Target, an acyl carrier protein from Actinomycetes: MSTPITLTDLEDIMRRCAGEDETTSPLEQGPHEPFDELGYDSLALLETLNHIQRDYGVQISDDELDSAKTPRQLLDLVNRRLGVA

Starting design, a 93-residue minibinder: SLSPEEYRRAAERLRNFILRIFRKYIGLMTEEELSLARRTDARLREYKETGDANLLYEALDFLAELEGSDNEDFRRDVREAERAIEKYLRENN

Predicted complex (target, then binder):
């Protein structure tokens, strides 16, 4: 049984992909806010997803990603795939 | 013709289509190519907020620079992104 990824785990991954950019807001400050509003550009998000797929051995489809615009939505998506894997 | 809500959703679908292309190549882009991709997406996001067609023409300019990529598959997909923007412009202008 897989252990779910937390919001803290997601933020740690994003910081590694975006570098040490101190202009972004912590994900826990706005788990329902679009990533754009938290200061993460969409390309940094794509790098983050590339890392998640490698590190956890999951694949997330483009259709699934289209519906995951906030940290909460993305986290739920990733954890759902971990539970199916 | 489309309702205002349908036009807004069409603009979001256009942006997502192009982001899907960038996703496919995210680990393969050079630093310059990544910068161009970021600027392309920024224009698409601002277009969704403002409706200013000049932003779509600017996105086309950045995509044209991405056609200089050494990656043939990326060049082909960039042309598809350009066609998607051109189609959107024909249908909404």
């Amino acid at each position: 049984m897989s252990t779910p990824i937390t919001l803290t785990d997601l933020e740690d991954i994003m910081r590694r992909c975006a570098g040490e950019d101190e202009t972004t807001s912590p994900l826990e400050q706005g788990p329902h806010e679009p990533f754009d509003e938290l200061g993460y550009d969409s390309l940094a998000l794509l790098e983050t997803l590339n890392h998640i797929q490698r590190d956890y051995g999951v694949q997330i489809s483009d259709d699934e990603l289209d519906s995951a615009k906030t940290p909460r939505q993305l986290l739920d998506l990733v954890n759902r795939r971990l539970g199916v894997a | 013709s489309l309702s205002p809500e349908e036009y807004r959703r069409a603009a979001e679908r256009l942006r997502n289509f192009i982001l899907r292309i960038f996703r496919k190549y995210i680990g393969l882009m050079t630093e310059e190519e990544l910068s161009l991709a970021r600027r392309t997406d920024a224009r698409l996001r601002e277009y969704k907020e403002t409706g200013d067609a000049n932003l779509l023409y600017e996105a086309l300019d950045f995509l044209a620079e991405l056609e200089g990529s050494d990656n043939e598959d990326f060049r082909r997909d960039v042309r598809e992104a350009e066609r998607a923007i051109e189609k959107y412009l024909r249908e909404n202008n």

The site was a largely helical face of the target, where Leu43, Leu46, Leu49 and Leu65 lay among the acidic Asp36, Asp41, Glu47, Asp62, Asp63 and Asp66, with Ser42 and Lys69 nearby. The starting binder met it with helices 1 and 2. All structures and binding effects here were computed, and none should be taken as an experimental result.

The first candidate, E12Y with R23M, was predicted to bind far worse than the starting design. No reliable complex emerged. Binder Glu12 had formed a salt bridge with target Lys69, while binder Arg23 had lain against target Leu46 and Leu65, hydrogen-bonded to Gln53 and the Ile60 backbone, and paired with Asp62. Neither replacement could supply those charges.

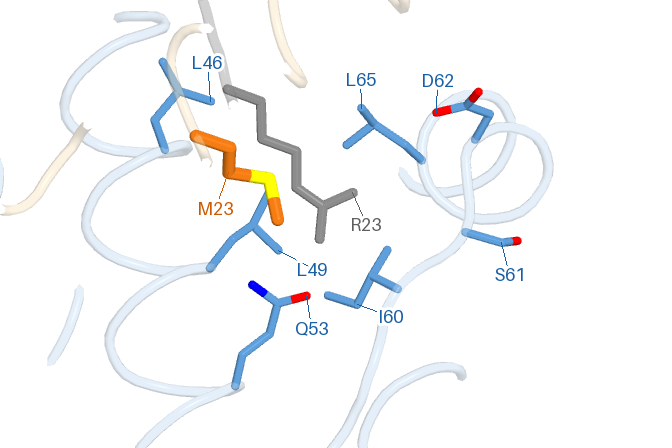
R23M near target Leu46, Gln53, Asp62 and Leu65, with the old side chain gray, the new one orange and target residues blue. Only one of the repeated predictions is pictured each time, with dashes for its possible hydrogen bonds; the description keeps to bonds found in a majority of the models.

R20F with R38K greatly reduced predicted binding, and the binder could not be placed with confidence. Arg20 on helix 1 had paired with target Asp63 and Asp66, which phenylalanine cannot do. Arg38 on helix 2 had bridged target Asp41 and Glu47. Lysine kept that charge, but may have lacked the reach to span both acids.

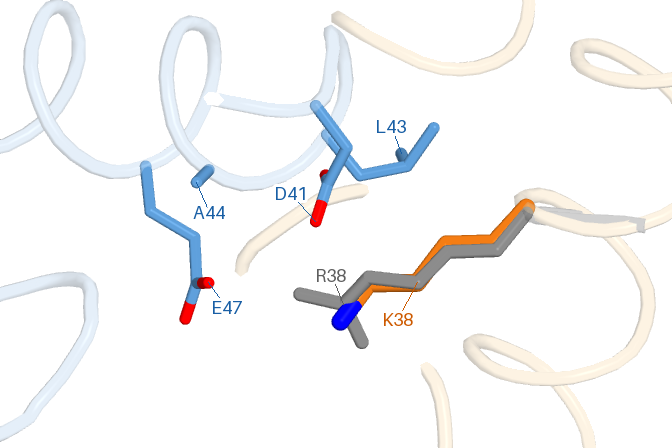
R38K laid onto the earlier design's pose, near target Asp41, Leu43 and Glu47.

R23F with K87E was predicted to bind better and became the best design so far. Binder Phe23 gave up the arginine's polar contacts and settled against target Leu46, Leu49 and Leu65, a nonpolar patch well suited to an aromatic ring. Position 87, on helix 4, had no lasting target contact before or after, so the ring was the likelier cause, though it was not tested alone.

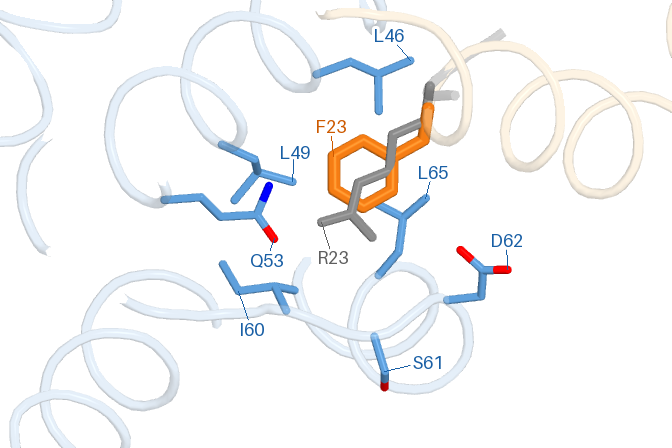
R23F among target Leu46, Leu49 and Leu65.

The calculation strongly disfavored R15K, A37Y and R38F together. It found no dependable pose. Binder Arg15 had engaged target Asp36 and Ser42, and the small Ala37 had sat against target Leu43. Tyrosine may have crowded that spot, while Phe38 could not replace the salt bridges to target Asp41 and Glu47.

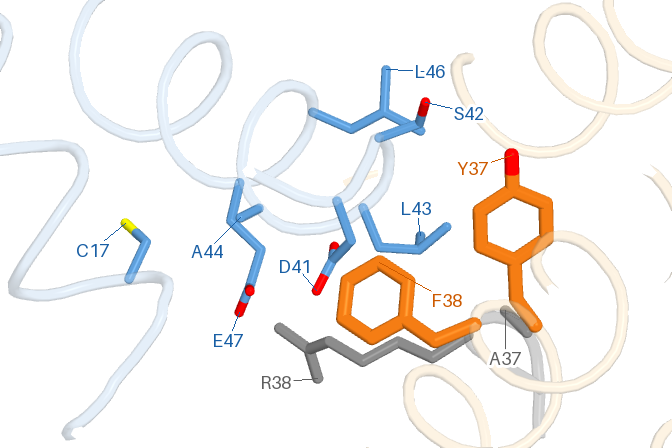
R38F and A37Y laid onto the earlier design's pose, near target Asp41, Leu43 and Glu47.

Combining F23W, R38M and D41Y was predicted to weaken binding severely. The pose became uncertain. Tryptophan may have been too large for the leucine patch that held Phe23, and methionine removed the charge at binder position 38. Binder Asp41 had only grazed target Ser42 and Leu43, where tyrosine added considerable bulk.

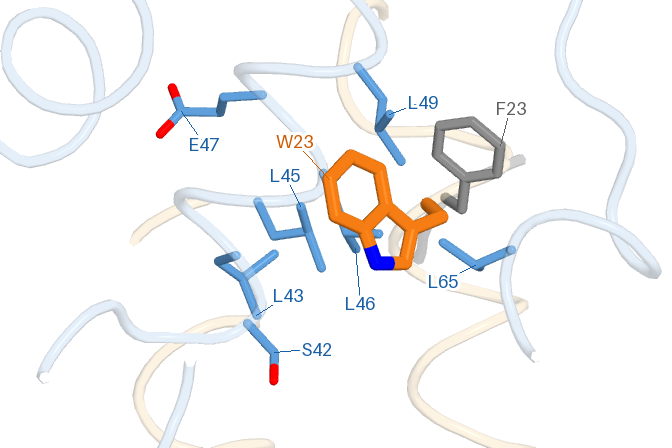
F23W laid onto the earlier design's pose, near target Leu46, Leu49 and Leu65.

With N16M and K24R, both on helix 1, predicted binding was improved, and both changes were carried forward. Asn16 had only brushed target Asp66 and Lys69, whereas Met16 rested on the nonpolar Leu65. Arg24 formed a salt bridge with target Asp62 that lysine had not sustained. Binder Phe23 also reached Asp62, and Glu12 recovered its pairing with target Lys69. Either change could have driven the gain.

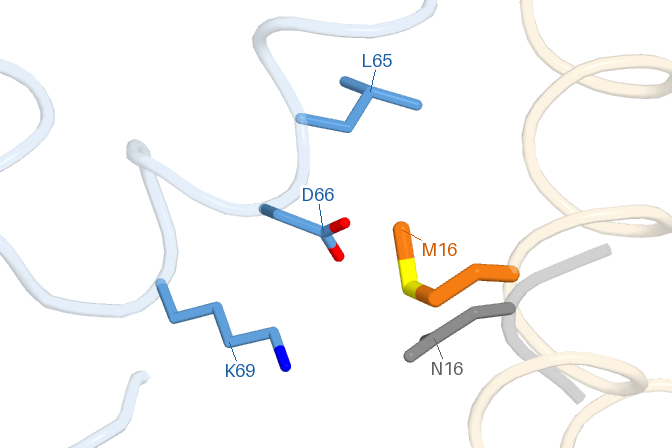
N16M beside target Leu65, Asp66 and Lys69.

F23M with D41E was predicted to bind much worse than the best design so far, and its placement was unresolved. Flexible methionine may have filled the target's leucine patch less well than the flat ring. Binder Asp41 had by now formed a hydrogen bond with target Ser42, which the longer glutamate may have overshot.

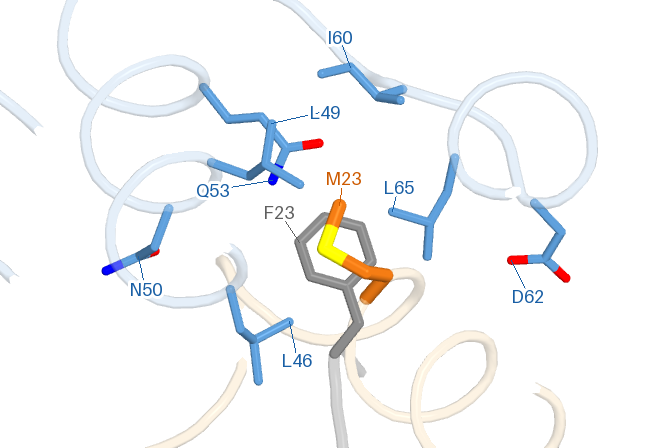
F23M near target Leu46, Leu49, Asp62 and Leu65.

The calculation favored L2P, L34K and R45K, making this the best design so far. On helix 2, Leu34 had made only glancing contact with target Leu43 and Glu47, but Lys34 lay along Glu47 and paired with its charge. Binder Lys45 formed a salt bridge with target Asp36, which the arginine had hardly reached, and Phe23 added contact with target Ile60. Pro2, in a loop, stayed clear of the target. Better pairing with the acids plausibly explained the gain.

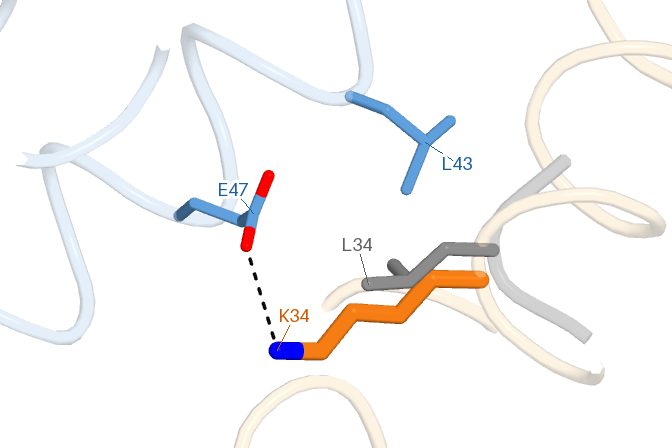
L34K beside target Leu43 and Glu47.

D70K, N71D and Y88F left predicted binding essentially unchanged and were not kept. Binder positions 70 and 71 lay in a loop and 88 on helix 4, and none held a contact with the target in either form.

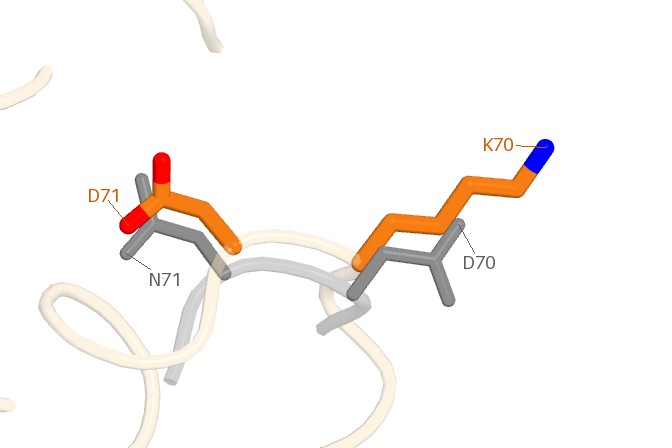
D70K and N71D, with no target residue close enough to draw.

A candidate carrying Y25H, N71D and R76A was predicted to bind about as well as the best design so far, which was retained. None of these residues engaged the target before or after, even though position 25 belonged to the binding helix 1.

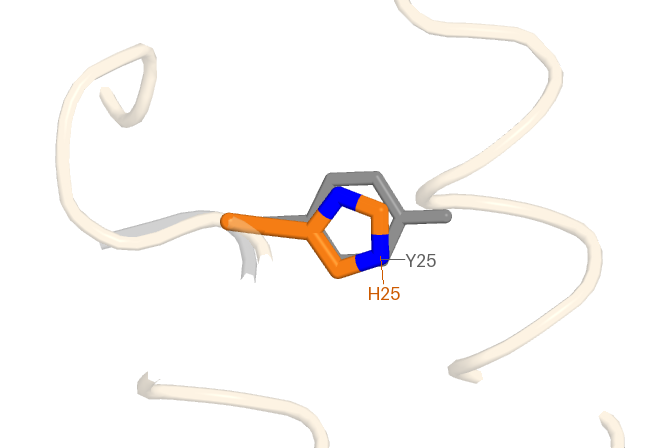
Y25H, with no target residue close enough to draw.

Predicted binding was sharply reduced by L19W, R24V and R38Y. Binder Trp19 extended beyond target Ser42 to Leu45, Leu46 and Leu65. However, Val24 lost the salt bridge to target Asp62, and Tyr38 lost those to Asp41 and Glu47. Binder Glu12, Arg15 and Ala37 also let go of target Lys69, Ser42 and Leu43, respectively. The added nonpolar contact apparently could not cover these losses.

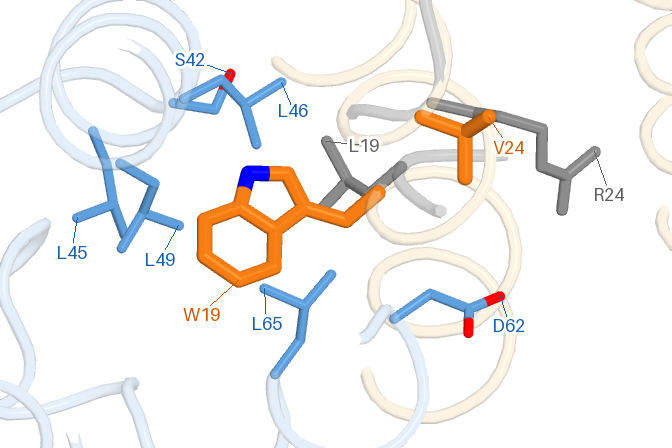
L19W and R24V near target Ser42, Leu45, Leu46, Asp62 and Leu65.

R24I with A37P was strongly disfavored by the calculation. Binder Ile24 no longer engaged target Asp62. Pro37 still touched target Leu43, but proline lacks a backbone amide hydrogen and may have strained helix 2. Binder Met16 and Ile26 gained contacts with target Asp66 and Leu43, while Phe23 lost Ile60 and Asp62, and Glu12 lost Lys69.

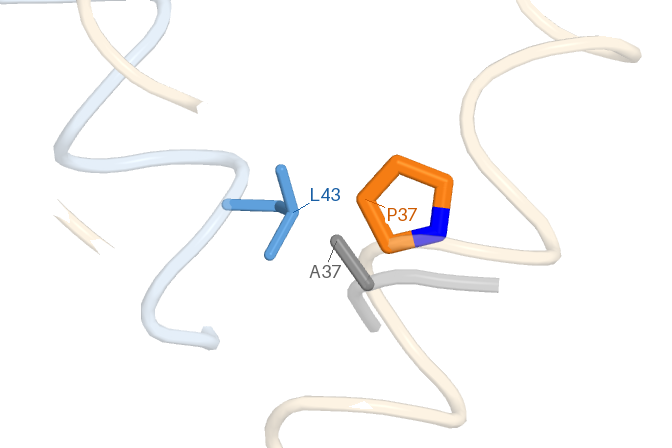
A37P beside target Leu43.

R9E with L55K made no appreciable difference to predicted binding and was set aside. Neither position, on helices 1 and 3, kept up any contact with the target. Binder Met16 picked up a contact with target Lys69, without evident benefit.

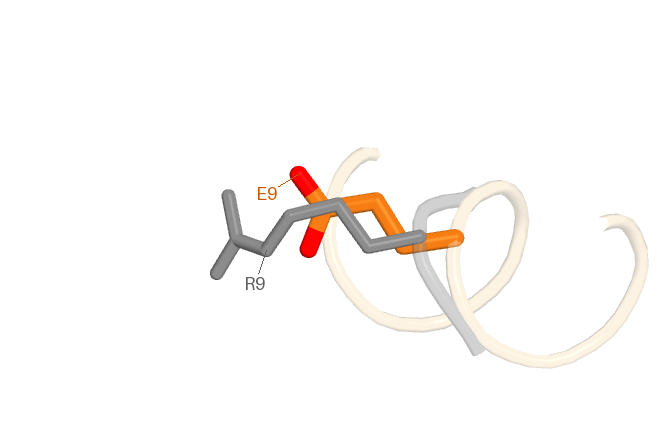
R9E, with no target residue close enough to draw.

The pair L19V and F23Q was predicted to bind far worse. The model gave no trustworthy pose. Binder Phe23 had been nestled among target Leu46, Leu49 and Leu65 and against Ile60, Ser61 and Asp62, a space that polar glutamine probably filled poorly. Valine may also have been too short to reach target Ser42 as Leu19 had.

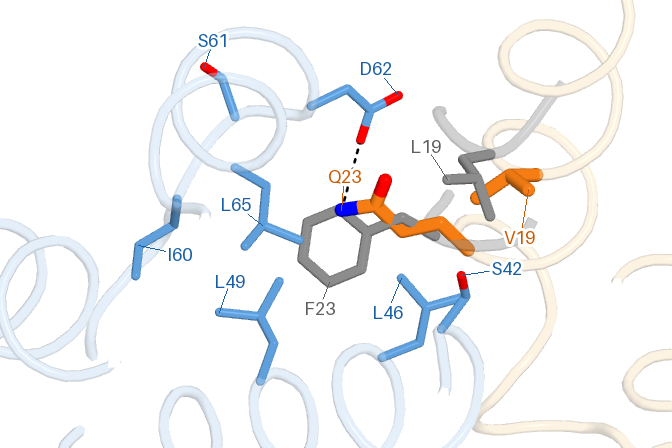
F23Q and L19V near target Ser42, Leu46, Leu49, Ile60 and Leu65.

F22W with K45H was predicted to weaken binding greatly. Binder Trp22 lay against target Leu43 and Leu46, where phenylalanine had only skimmed Leu46, and binder Met16 and Leu19 gained contacts with target Asp66 and Leu46. But His45, shorter than lysine and mostly neutral, lost the salt bridge to target Asp36, and Phe23 slipped off Asp62. The lost charge pair or the larger ring could have been responsible.

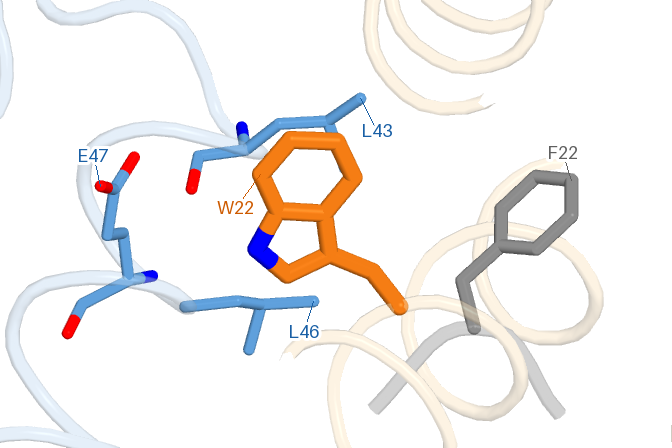
F22W beside target Leu43, Leu46 and Glu47.

For L19V, R24F and K34M, predicted binding was much reduced, and no convincing complex formed. Binder Arg24 and Lys34 had paired with target Asp62 and Glu47. Their nonpolar replacements presumably left those acids less well matched, while the side chain facing target Ser42 was again shortened.

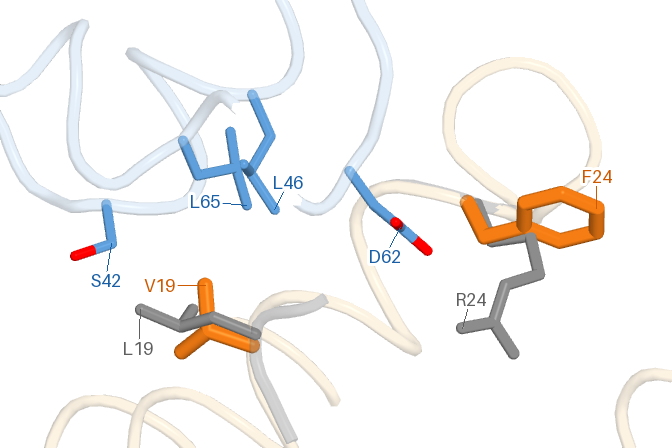
L19V and R24F laid onto the earlier design's pose, near target Ser42, Leu46, Asp62 and Leu65.

L19F with R38F was predicted to bind worse, though less drastically. Binder Phe19 added contacts with target Leu45, Leu46, Leu49 and Leu65. Phe38 stayed against target Asp41 and Leu43 but formed no salt bridges. Binder Phe23, Lys34 and Asp41 gained some packing, yet the links from Glu12 to target Lys69, Arg15 to Ser42 and Phe23 to Asp62 disappeared. As with Trp19, broader nonpolar contact did not appear to make up for lost polar pairs.

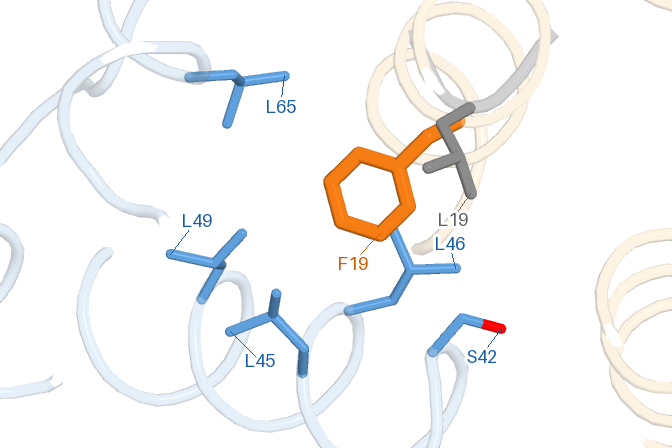
L19F near target Ser42, Leu45, Leu46, Leu49 and Leu65.

Predicted binding was about the same with T40V and K48M, so neither was adopted. Both lay on helix 2, but neither the old nor the new side chains made persistent contact with the target.

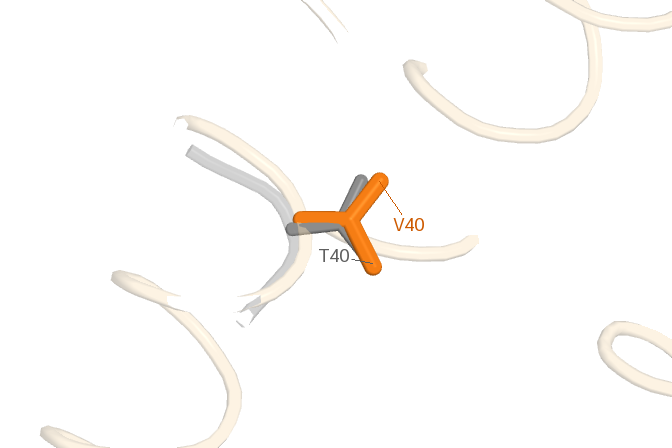
T40V, with no target residue close enough to draw.

The best design overall carried L2P, N16M, R23F, K24R, L34K, R45K and K87E. It was predicted to bind far better than the starting design, with a confidently modelled interface.

Final design: SPSPEEYRRAAERLRMFILRIFFRYIGLMTEEEKSLARRTDARLKEYKETGDANLLYEALDFLAELEGSDNEDFRRDVREAERAIEEYLRENN

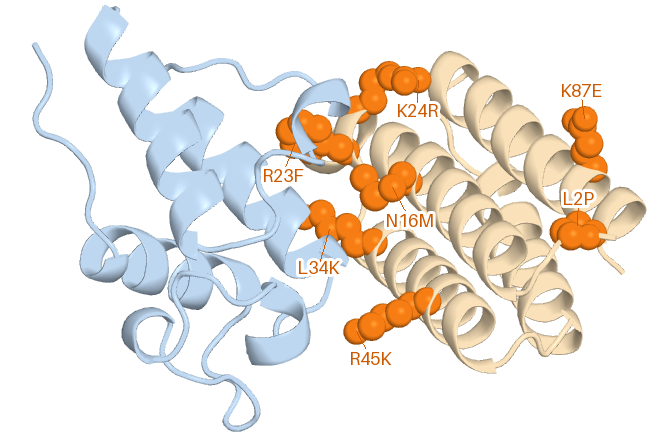
The final complex, with the target pale blue, the binder pale orange and side chains that differ from the start shown as orange spheres.

For this target, the predictions favored a nonpolar center ringed by charged and polar partners. On the binder, the center was Phe23, seated against target Leu46, Leu49, Ile60 and Leu65. It was flanked by Leu19 on target Ser42, Ile26 on Leu46, Glu47 and Asn50, and the small Ala37 on Leu43. Around it, long positive side chains met the target's acids: binder Arg24 paired with Asp62, Lys34 with Glu47, Arg38 with Asp41 and Glu47, and Lys45 with Asp36, while Arg20 rested against Asp62. Binder Glu12 paired with target Lys69, and binder Arg15 and Asp41 hydrogen-bonded to target Ser42.

The calculation disfavored every candidate that replaced Phe23, Leu19, Ala37 or Arg38, the last even with lysine, and every one that removed the positive charge from position 24, 34 or 45. Because changes always came in groups, these preferences were inferences rather than isolated effects. The predictions argued above all against trading salt bridges for extra nonpolar bulk, and showed no gain from candidates that altered only residues outside the interface.